Scientist: The target is an AraC-type DNA-binding protein from Bacteroidota.

Target sequence: MPLPAPPTFYQQQMDQLRTTVYPPPEQVARVRRAKQFMERQFSERILLDALCREAFLSKFHFLRLFKRLYGQTPYQYLTSVRIQQAKLRLRQGQPARAVCFAVGFDSVGSFTTLFRKMTGTTPGTFQRRHAQKSNFQERS

Starting minibinder: NLSGYSKGELKMIAYKRLFEIKERVEKIFEKLIEKSESEKITEELLEIFEILMKIIQKIAKLIPKIFQ

Modelled complex:
């Protein structure tokens, strides 16, 4: 059975410019482990440089590969995880200031801004609305 | 052909030049992002880089039409 013909230099250059180069599997695996670390340790301070060191990638390559694989930057993804966790704690009645720090934000101002951006309402308003819904469940 | 370049040669020259531009943009943004200590600036630089890569890819898709 004859081997397939190799692509021409012309075809190779066109393919590189029209598509991105496929990343090495070991780099994909290291970036996936960094994502899993963020999911497990979302409440802790996570430094981008530390993630990049664990992945053996420059900041530029780590950011590109992470966004290519997951559609978001590491910061955007971590923020989304923290906000979803904050919603759970607010529904449980935990005070908004305590929730902010419990899910890993380091300032109430940034927490409130990002929570509003992602959910459409402030943490306090979100909590009041869920407490008010609970009060109507008592009657049968 | 009176001046020497075939259609295939013109396509190859265009792709080579565009690839050189792509590599230079990548090297510049790698340096800028590595030096950035601001998450906000790093996010902006990555967004701008991605726009530039989309532009380069669009030009690459037109090259066969220009030199067919």
């Amino acid at each position: 059975m004859p081997l397939p013909a190799p692509p021409t230099f012309y075809q190779q250059q066109m393919d590189q410019l029209r598509t991105t180069v496929y990343p090495p599997p070991e780099q994909v695996a290291r970036v996936r482990r960094a994502k899993q670390f963020m999911e497990r340790q979302f409440s802790e301070r996570i430094l981008l440089d530390a993630l990049c060191r664990e992945a053996f990638l420059s900041k530029f390559h780590f950011l590109r590969l992470f966004k290519r694989l997951y559609g978001q930057t590491p910061y955007q993804y971590l923020t989304s995880v923290r906000i979803q966790q904050a919603k759970l704690r607010l529904r449980q009645g935990q005070p908004a200031r305590a929730v902010c720090f419990a899910v890993g934000f380091d300032s109430v101002g940034s927490f409130t801004t990002l929570f509003r951006k992602m959910t459409g309402t402030t943490p306090g308003t979100f909590q009041r609305r869920h407490a008010q819904k609970s009060n109507f469940q008592e009657r049968s | 052909n009176l001046s020497g370049y075939s259609k295939g040669e013109l396509k190859m020259i265009a792709y080579k030049r565009l690839f050189e531009i792509k590599e230079r943009v990548e090297k510049i943004f790698e340096k800028l992002i590595e030096k950035s200590e601001s998450e906000k600036i790093t996010e902006e630089l990555l967004e701008i880089f991605e726009i530039l890569m989309k532009i380069i890819q669009k030009i690459a898709k037109l090259i066969p039409k220009i030199f067919q």

Colleague: The structures and outcomes here are all computed rather than measured, and real binding may differ.

Scientist: Would changing the binder's Thr42 to Ala make it bind better or worse?

Colleague: Better, by prediction, so this becomes the baseline. In the binder's second helix, Thr42 only grazes target Leu63, while Ala grazes both Leu48 and Leu63. Binder Glu39 also comes to rest on target Leu48, and binder Glu34 gains a hydrogen bond to target Ser58. A smaller side chain may let its neighbours settle closer.

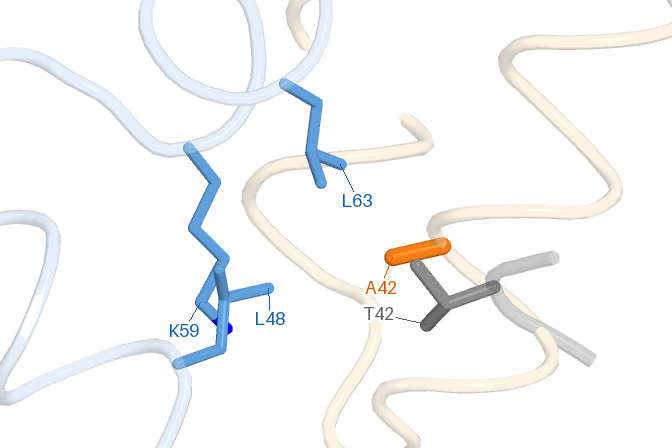
Thr42 to Ala, with the old side chain gray, the new one orange, and target Leu48, Lys59 and Leu63 blue. Here and below, any dashes link polar atoms that lie close in one sampled model; the text goes by what most predictions agree on, which may be fewer bonds.

Scientist: Could Leu46 to Tyr, a turn further along, boost affinity?

Colleague: Yes, it likely does, and Tyr46 is carried forward. Leu lies against target Leu63 and Arg64, and the larger ring also reaches Phe60 and Lys67. Next door, binder Glu47 gains a salt bridge to target Lys67 and a hydrogen bond to Gln76. This wider coverage seems to outweigh losses such as the new bond to Ser58.

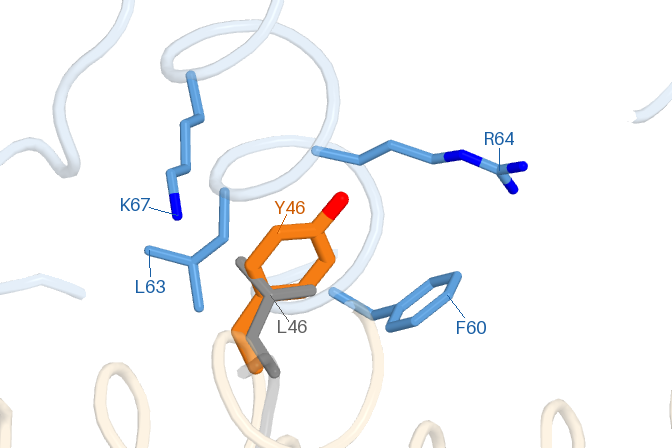
Leu46 to Tyr, with target Phe60, Leu63, Arg64 and Lys67.

Scientist: Relative to the baseline, is the Glu43 to Gln mutant a tighter or looser binder?

Colleague: Looser, in the prediction, so Glu stays. This second-helix residue hydrogen-bonds to target Thr73 and the backbone of Tyr75. Gln keeps those bonds but loses touch with Pro74. A charged carboxylate is generally a stronger acceptor than a neutral amide, which may explain the drop.

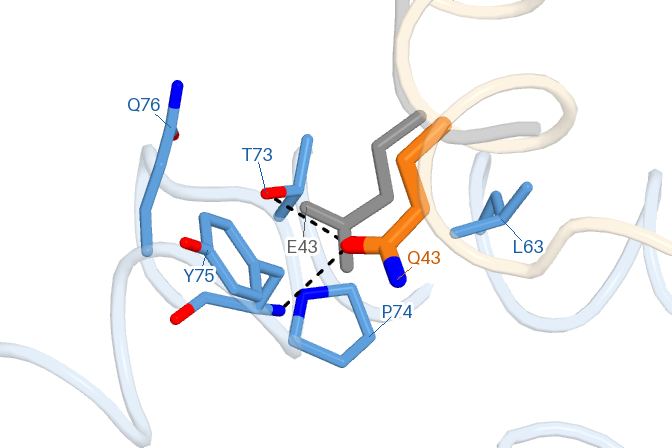
Glu43 to Gln, with target Leu63, Thr73, Pro74, Tyr75 and Gln76.

Scientist: Does Tyr46 to Phe weaken or strengthen binding?

Colleague: It is predicted to weaken it, so Tyr remains. Phe meets the same target residues, but binder Glu47 loses its salt bridge to target Lys67 and its contact with Thr73. The Tyr hydroxyl shows no hydrogen bond of its own, though it may suit these charged surroundings better than a bare ring.

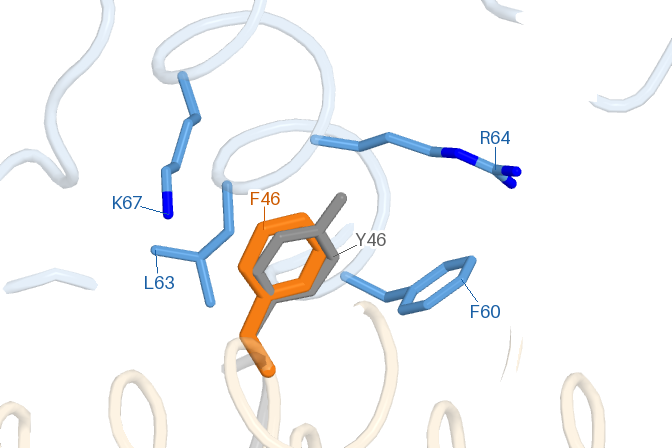
Tyr46 to Phe, with target Phe60, Leu63, Arg64 and Lys67.

Scientist: How does Glu43 to Asn look for binding?

Colleague: Poor; computed binding deteriorates, and the baseline stands. Asn still hydrogen-bonds to target Thr73 and the Tyr75 backbone, but no longer reaches Leu63 or Pro74. Both amides keep the bonds and still fare worse, suggesting that Glu's charge, its fit against Pro74, or both matter.

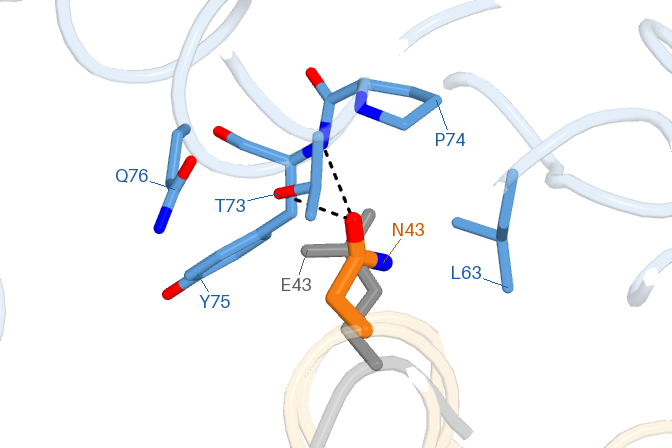
Glu43 to Asn, with target Leu63, Thr73, Pro74, Tyr75 and Gln76.

Scientist: Would Lys61 to Glu bind better or worse than the baseline?

Colleague: Neither; it is predicted to be about the same, and Lys stays. Late in the second helix, Lys61 lies against target Arg18, and Glu adds a salt bridge to it. Pairing opposite charges looks attractive, but at the edge of an interface, water may compete away the benefit.

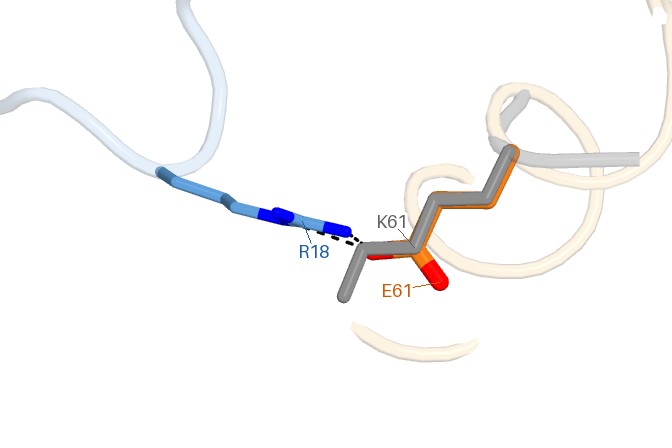
Lys61 to Glu, with target Arg18.

Scientist: Could Phe19 to Tyr, in the first helix, raise affinity?

Colleague: No, binding likely stays level, so Phe is kept. Either ring sits against target Phe9, Tyr10, Gln13 and Met14. The added hydroxyl finds no hydrogen-bond partner on the target, so the ring presumably does the work.

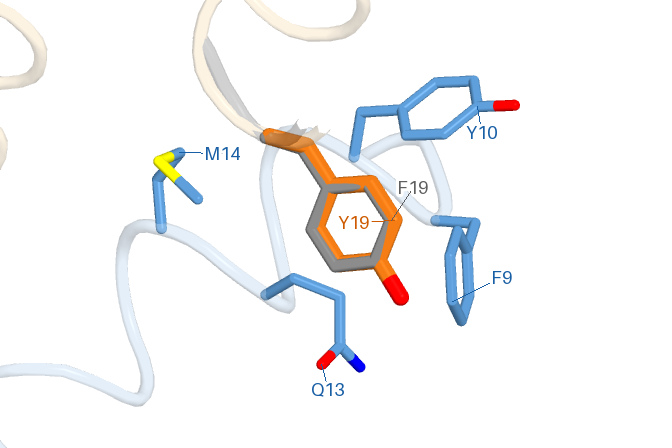
Phe19 to Tyr, with target Phe9, Tyr10, Gln13 and Met14.

Scientist: Is the Glu39 to Asp mutant tighter or looser?

Colleague: Tighter, as modelled, and it becomes the baseline. Near the start of the second helix, Glu39 rests on target Leu47 and Leu48 without a hydrogen bond. Asp gives up Leu47 but bonds to the Leu48 backbone, probably because the shorter chain places its carboxylate well. Elsewhere, binder Glu26 gains contact with target Phe60, while binder Glu34 loses a backbone hydrogen bond with target Lys59.

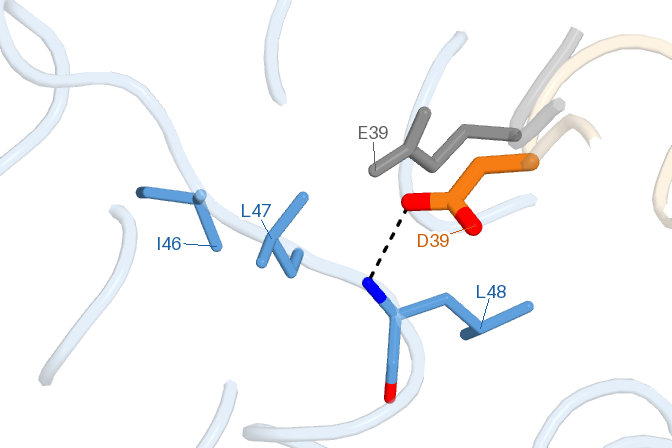
Glu39 to Asp, with target Ile46, Leu47 and Leu48.

Scientist: Does Phe29 to Val strengthen or weaken binding?

Colleague: Neither; predicted binding is steady, and Phe stays. Neither side chain makes lasting contact with the target from this first-helix position. A few contacts shift elsewhere, with no apparent net effect.

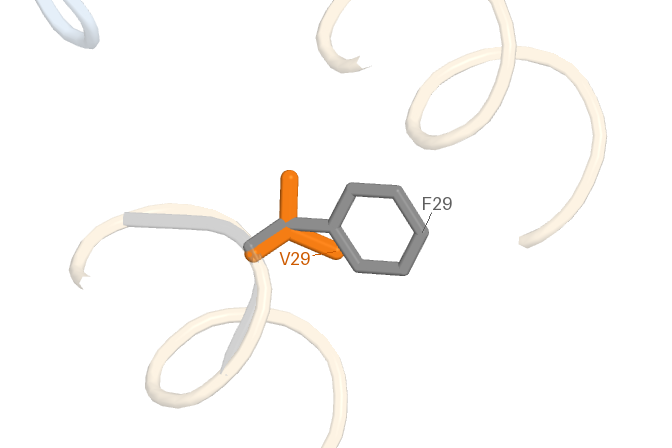
Phe29 to Val, with no target residue close enough to be drawn.

Scientist: What is the outlook for Ile33 to Trp?

Colleague: Very poor; predicted binding falls sharply, so Ile is retained. Toward the end of the first helix, Ile33 nestles against target Lys59 and Phe60. The Trp mutant cannot be placed on the target reliably, so its contacts are unknown. The bulky indole may simply not fit.

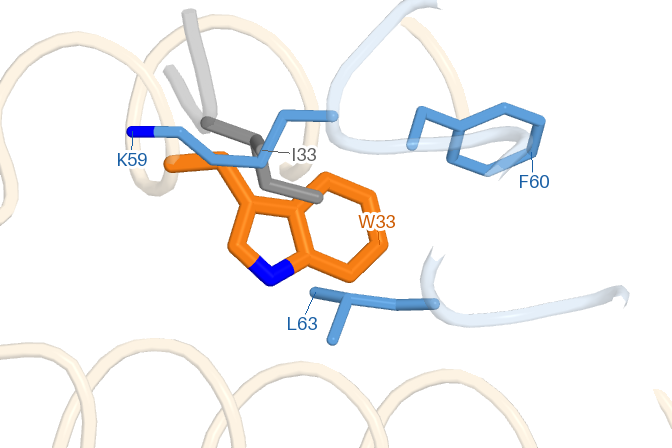
Ile33 to Trp, with target Lys59, Phe60 and Leu63.

Scientist: Would Met12 to His bind better or worse?

Colleague: About the same, by prediction, and Met stays. Early in the first helix, Met12 lies across target Ala5, Pro6, Pro7 and Tyr10, whereas His keeps only Tyr10. That suggests the contacts nearest the target's N-terminus contribute little.

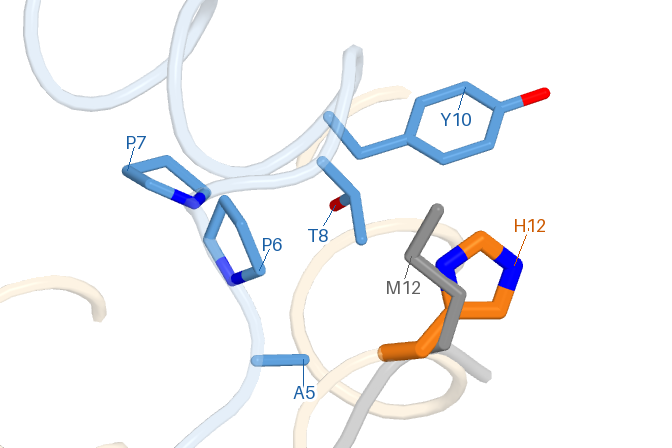
Met12 to His, with target Ala5, Pro6, Pro7, Thr8 and Tyr10.

Scientist: Could Lys54 to Leu boost binding?

Colleague: No, binding likely holds level, and the baseline is unchanged. Neither Lys nor Leu engages the target consistently from this spot on the second helix, so the extra hydrophobic surface seems to have nothing to bury itself against.

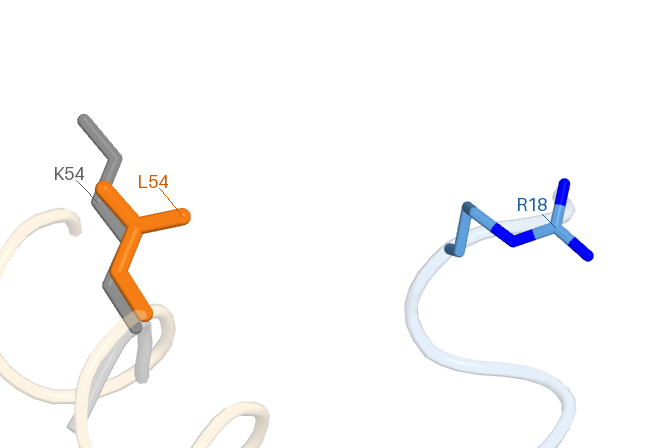
Lys54 to Leu, with target Arg18.

Scientist: Against the baseline, is Lys22 to Leu tighter or looser?

Colleague: Neither; expected affinity about matches, so Lys stays. Both side chains lie on target Met14 and Leu17 from the middle of the first helix. The hydrocarbon stem of Lys apparently serves this nonpolar patch as well as Leu does.

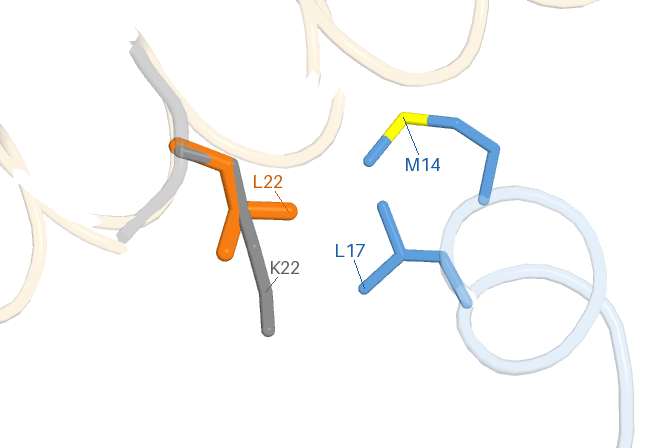
Lys22 to Leu, with target Met14 and Leu17.

Scientist: Does Glu30 to Ile weaken or strengthen binding?

Colleague: It weakens modelled binding, and Glu is kept. Both residues touch target Phe60 from the first helix. With Ile, though, binder Glu26, a turn away, loses its Phe60 contact and its salt bridge to target Arg64. The branched side chain may shift how the helix sits, and a regained bond from binder Glu34 to target Ser58 does not appear to compensate.

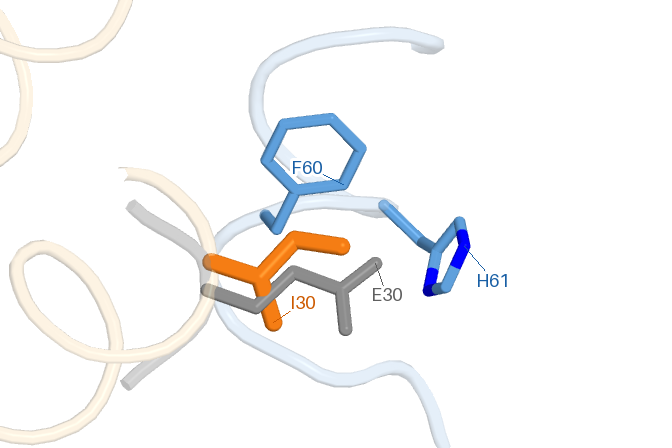
Glu30 to Ile, with target Phe60 and His61.

Scientist: How does Asp39 to Tyr look?

Colleague: Unremarkable, with predicted binding about unchanged, so Asp stays. Tyr trades the hydrogen bond to the target's Leu48 backbone for one to the Ile46 backbone, and spreads over Ile46, Leu47, Leu48, Leu51 and Tyr75. Binder Glu47 meanwhile loses its salt bridge to target Lys67, perhaps offsetting the extra packing. Asp and Tyr both bond to backbone here, as Glu did not, so that may count for more than size.

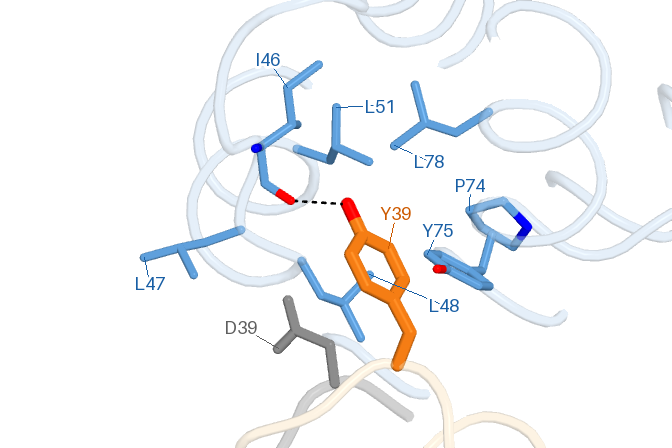
Asp39 to Tyr, with target Ile46, Leu47, Leu48, Leu51, Pro74, Tyr75 and Leu78.

Scientist: Would Tyr46 to Lys bind better or worse than the baseline?

Colleague: Far worse, by prediction, so Tyr stays. In this baseline the ring covers target Phe60, Leu63 and Arg64, while the Lys mutant has no dependable bound arrangement. Losing the ring and putting a positive charge near target Arg64 and Lys67 are both plausible causes.

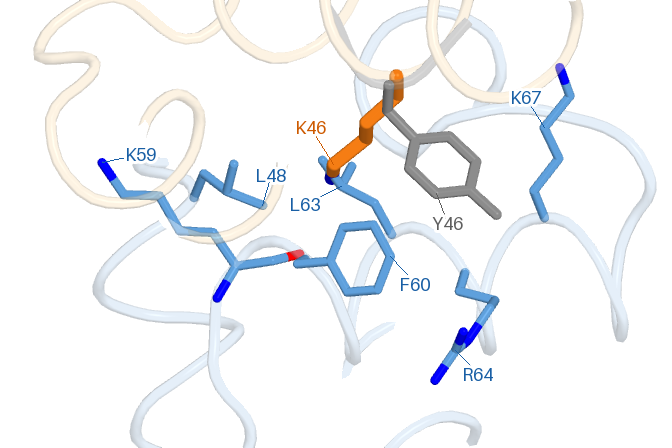
Tyr46 to Lys, laid onto the earlier design's pose, with target Leu48, Lys59, Phe60, Leu63, Arg64 and Lys67.

Scientist: Which design comes out best overall?

Colleague: The one combining Thr42 to Ala, Leu46 to Tyr and Glu39 to Asp. It is predicted to bind far better than the starting design, with a confidently modelled interface.

Final sequence: NLSGYSKGELKMIAYKRLFEIKERVEKIFEKLIEKSESDKIAEELYEIFEILMKIIQKIAKLIPKIFQ

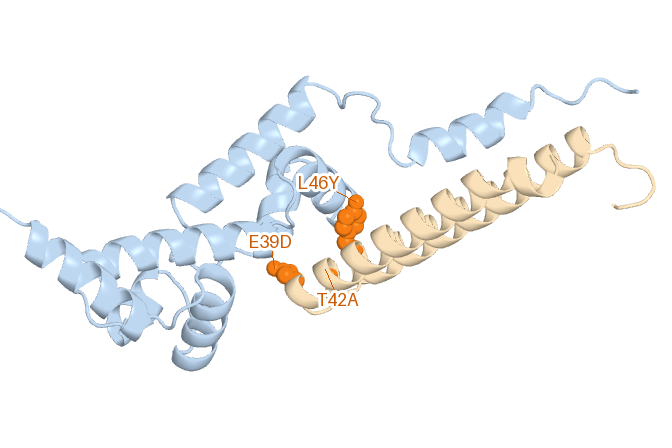
The whole final complex, with the target pale blue, the binder pale orange, and side chains that differ from the start as orange spheres.

Scientist: So what does this target want from a binder?

Colleague: The predictions favor close packing around target Phe60 and Leu63, bordered by acidic side chains. On the binder, that means Tyr at 46 rather than Leu or Phe, a small Ala at 42, and Ile at 33. They favor Glu at 43 for target Thr73 and Tyr75, and Asp or Tyr at 39 to bond with the backbone around target Ile46 to Leu48. Binder Glu26 pairs with target Arg64, and binder Glu47 and Glu50 with target Lys67, though those positions are not tested directly.

The patch around target Tyr10, Met14 and Leu17 seems more forgiving, accepting Met or His at binder position 12, Phe or Tyr at 19, and Lys or Leu at 22. The substitutions at 29, 54 and 61 make little difference. Above all, the predictions argue against Trp at 33 and Lys at 46, and after those against neutral amides at 43 and Ile at 30.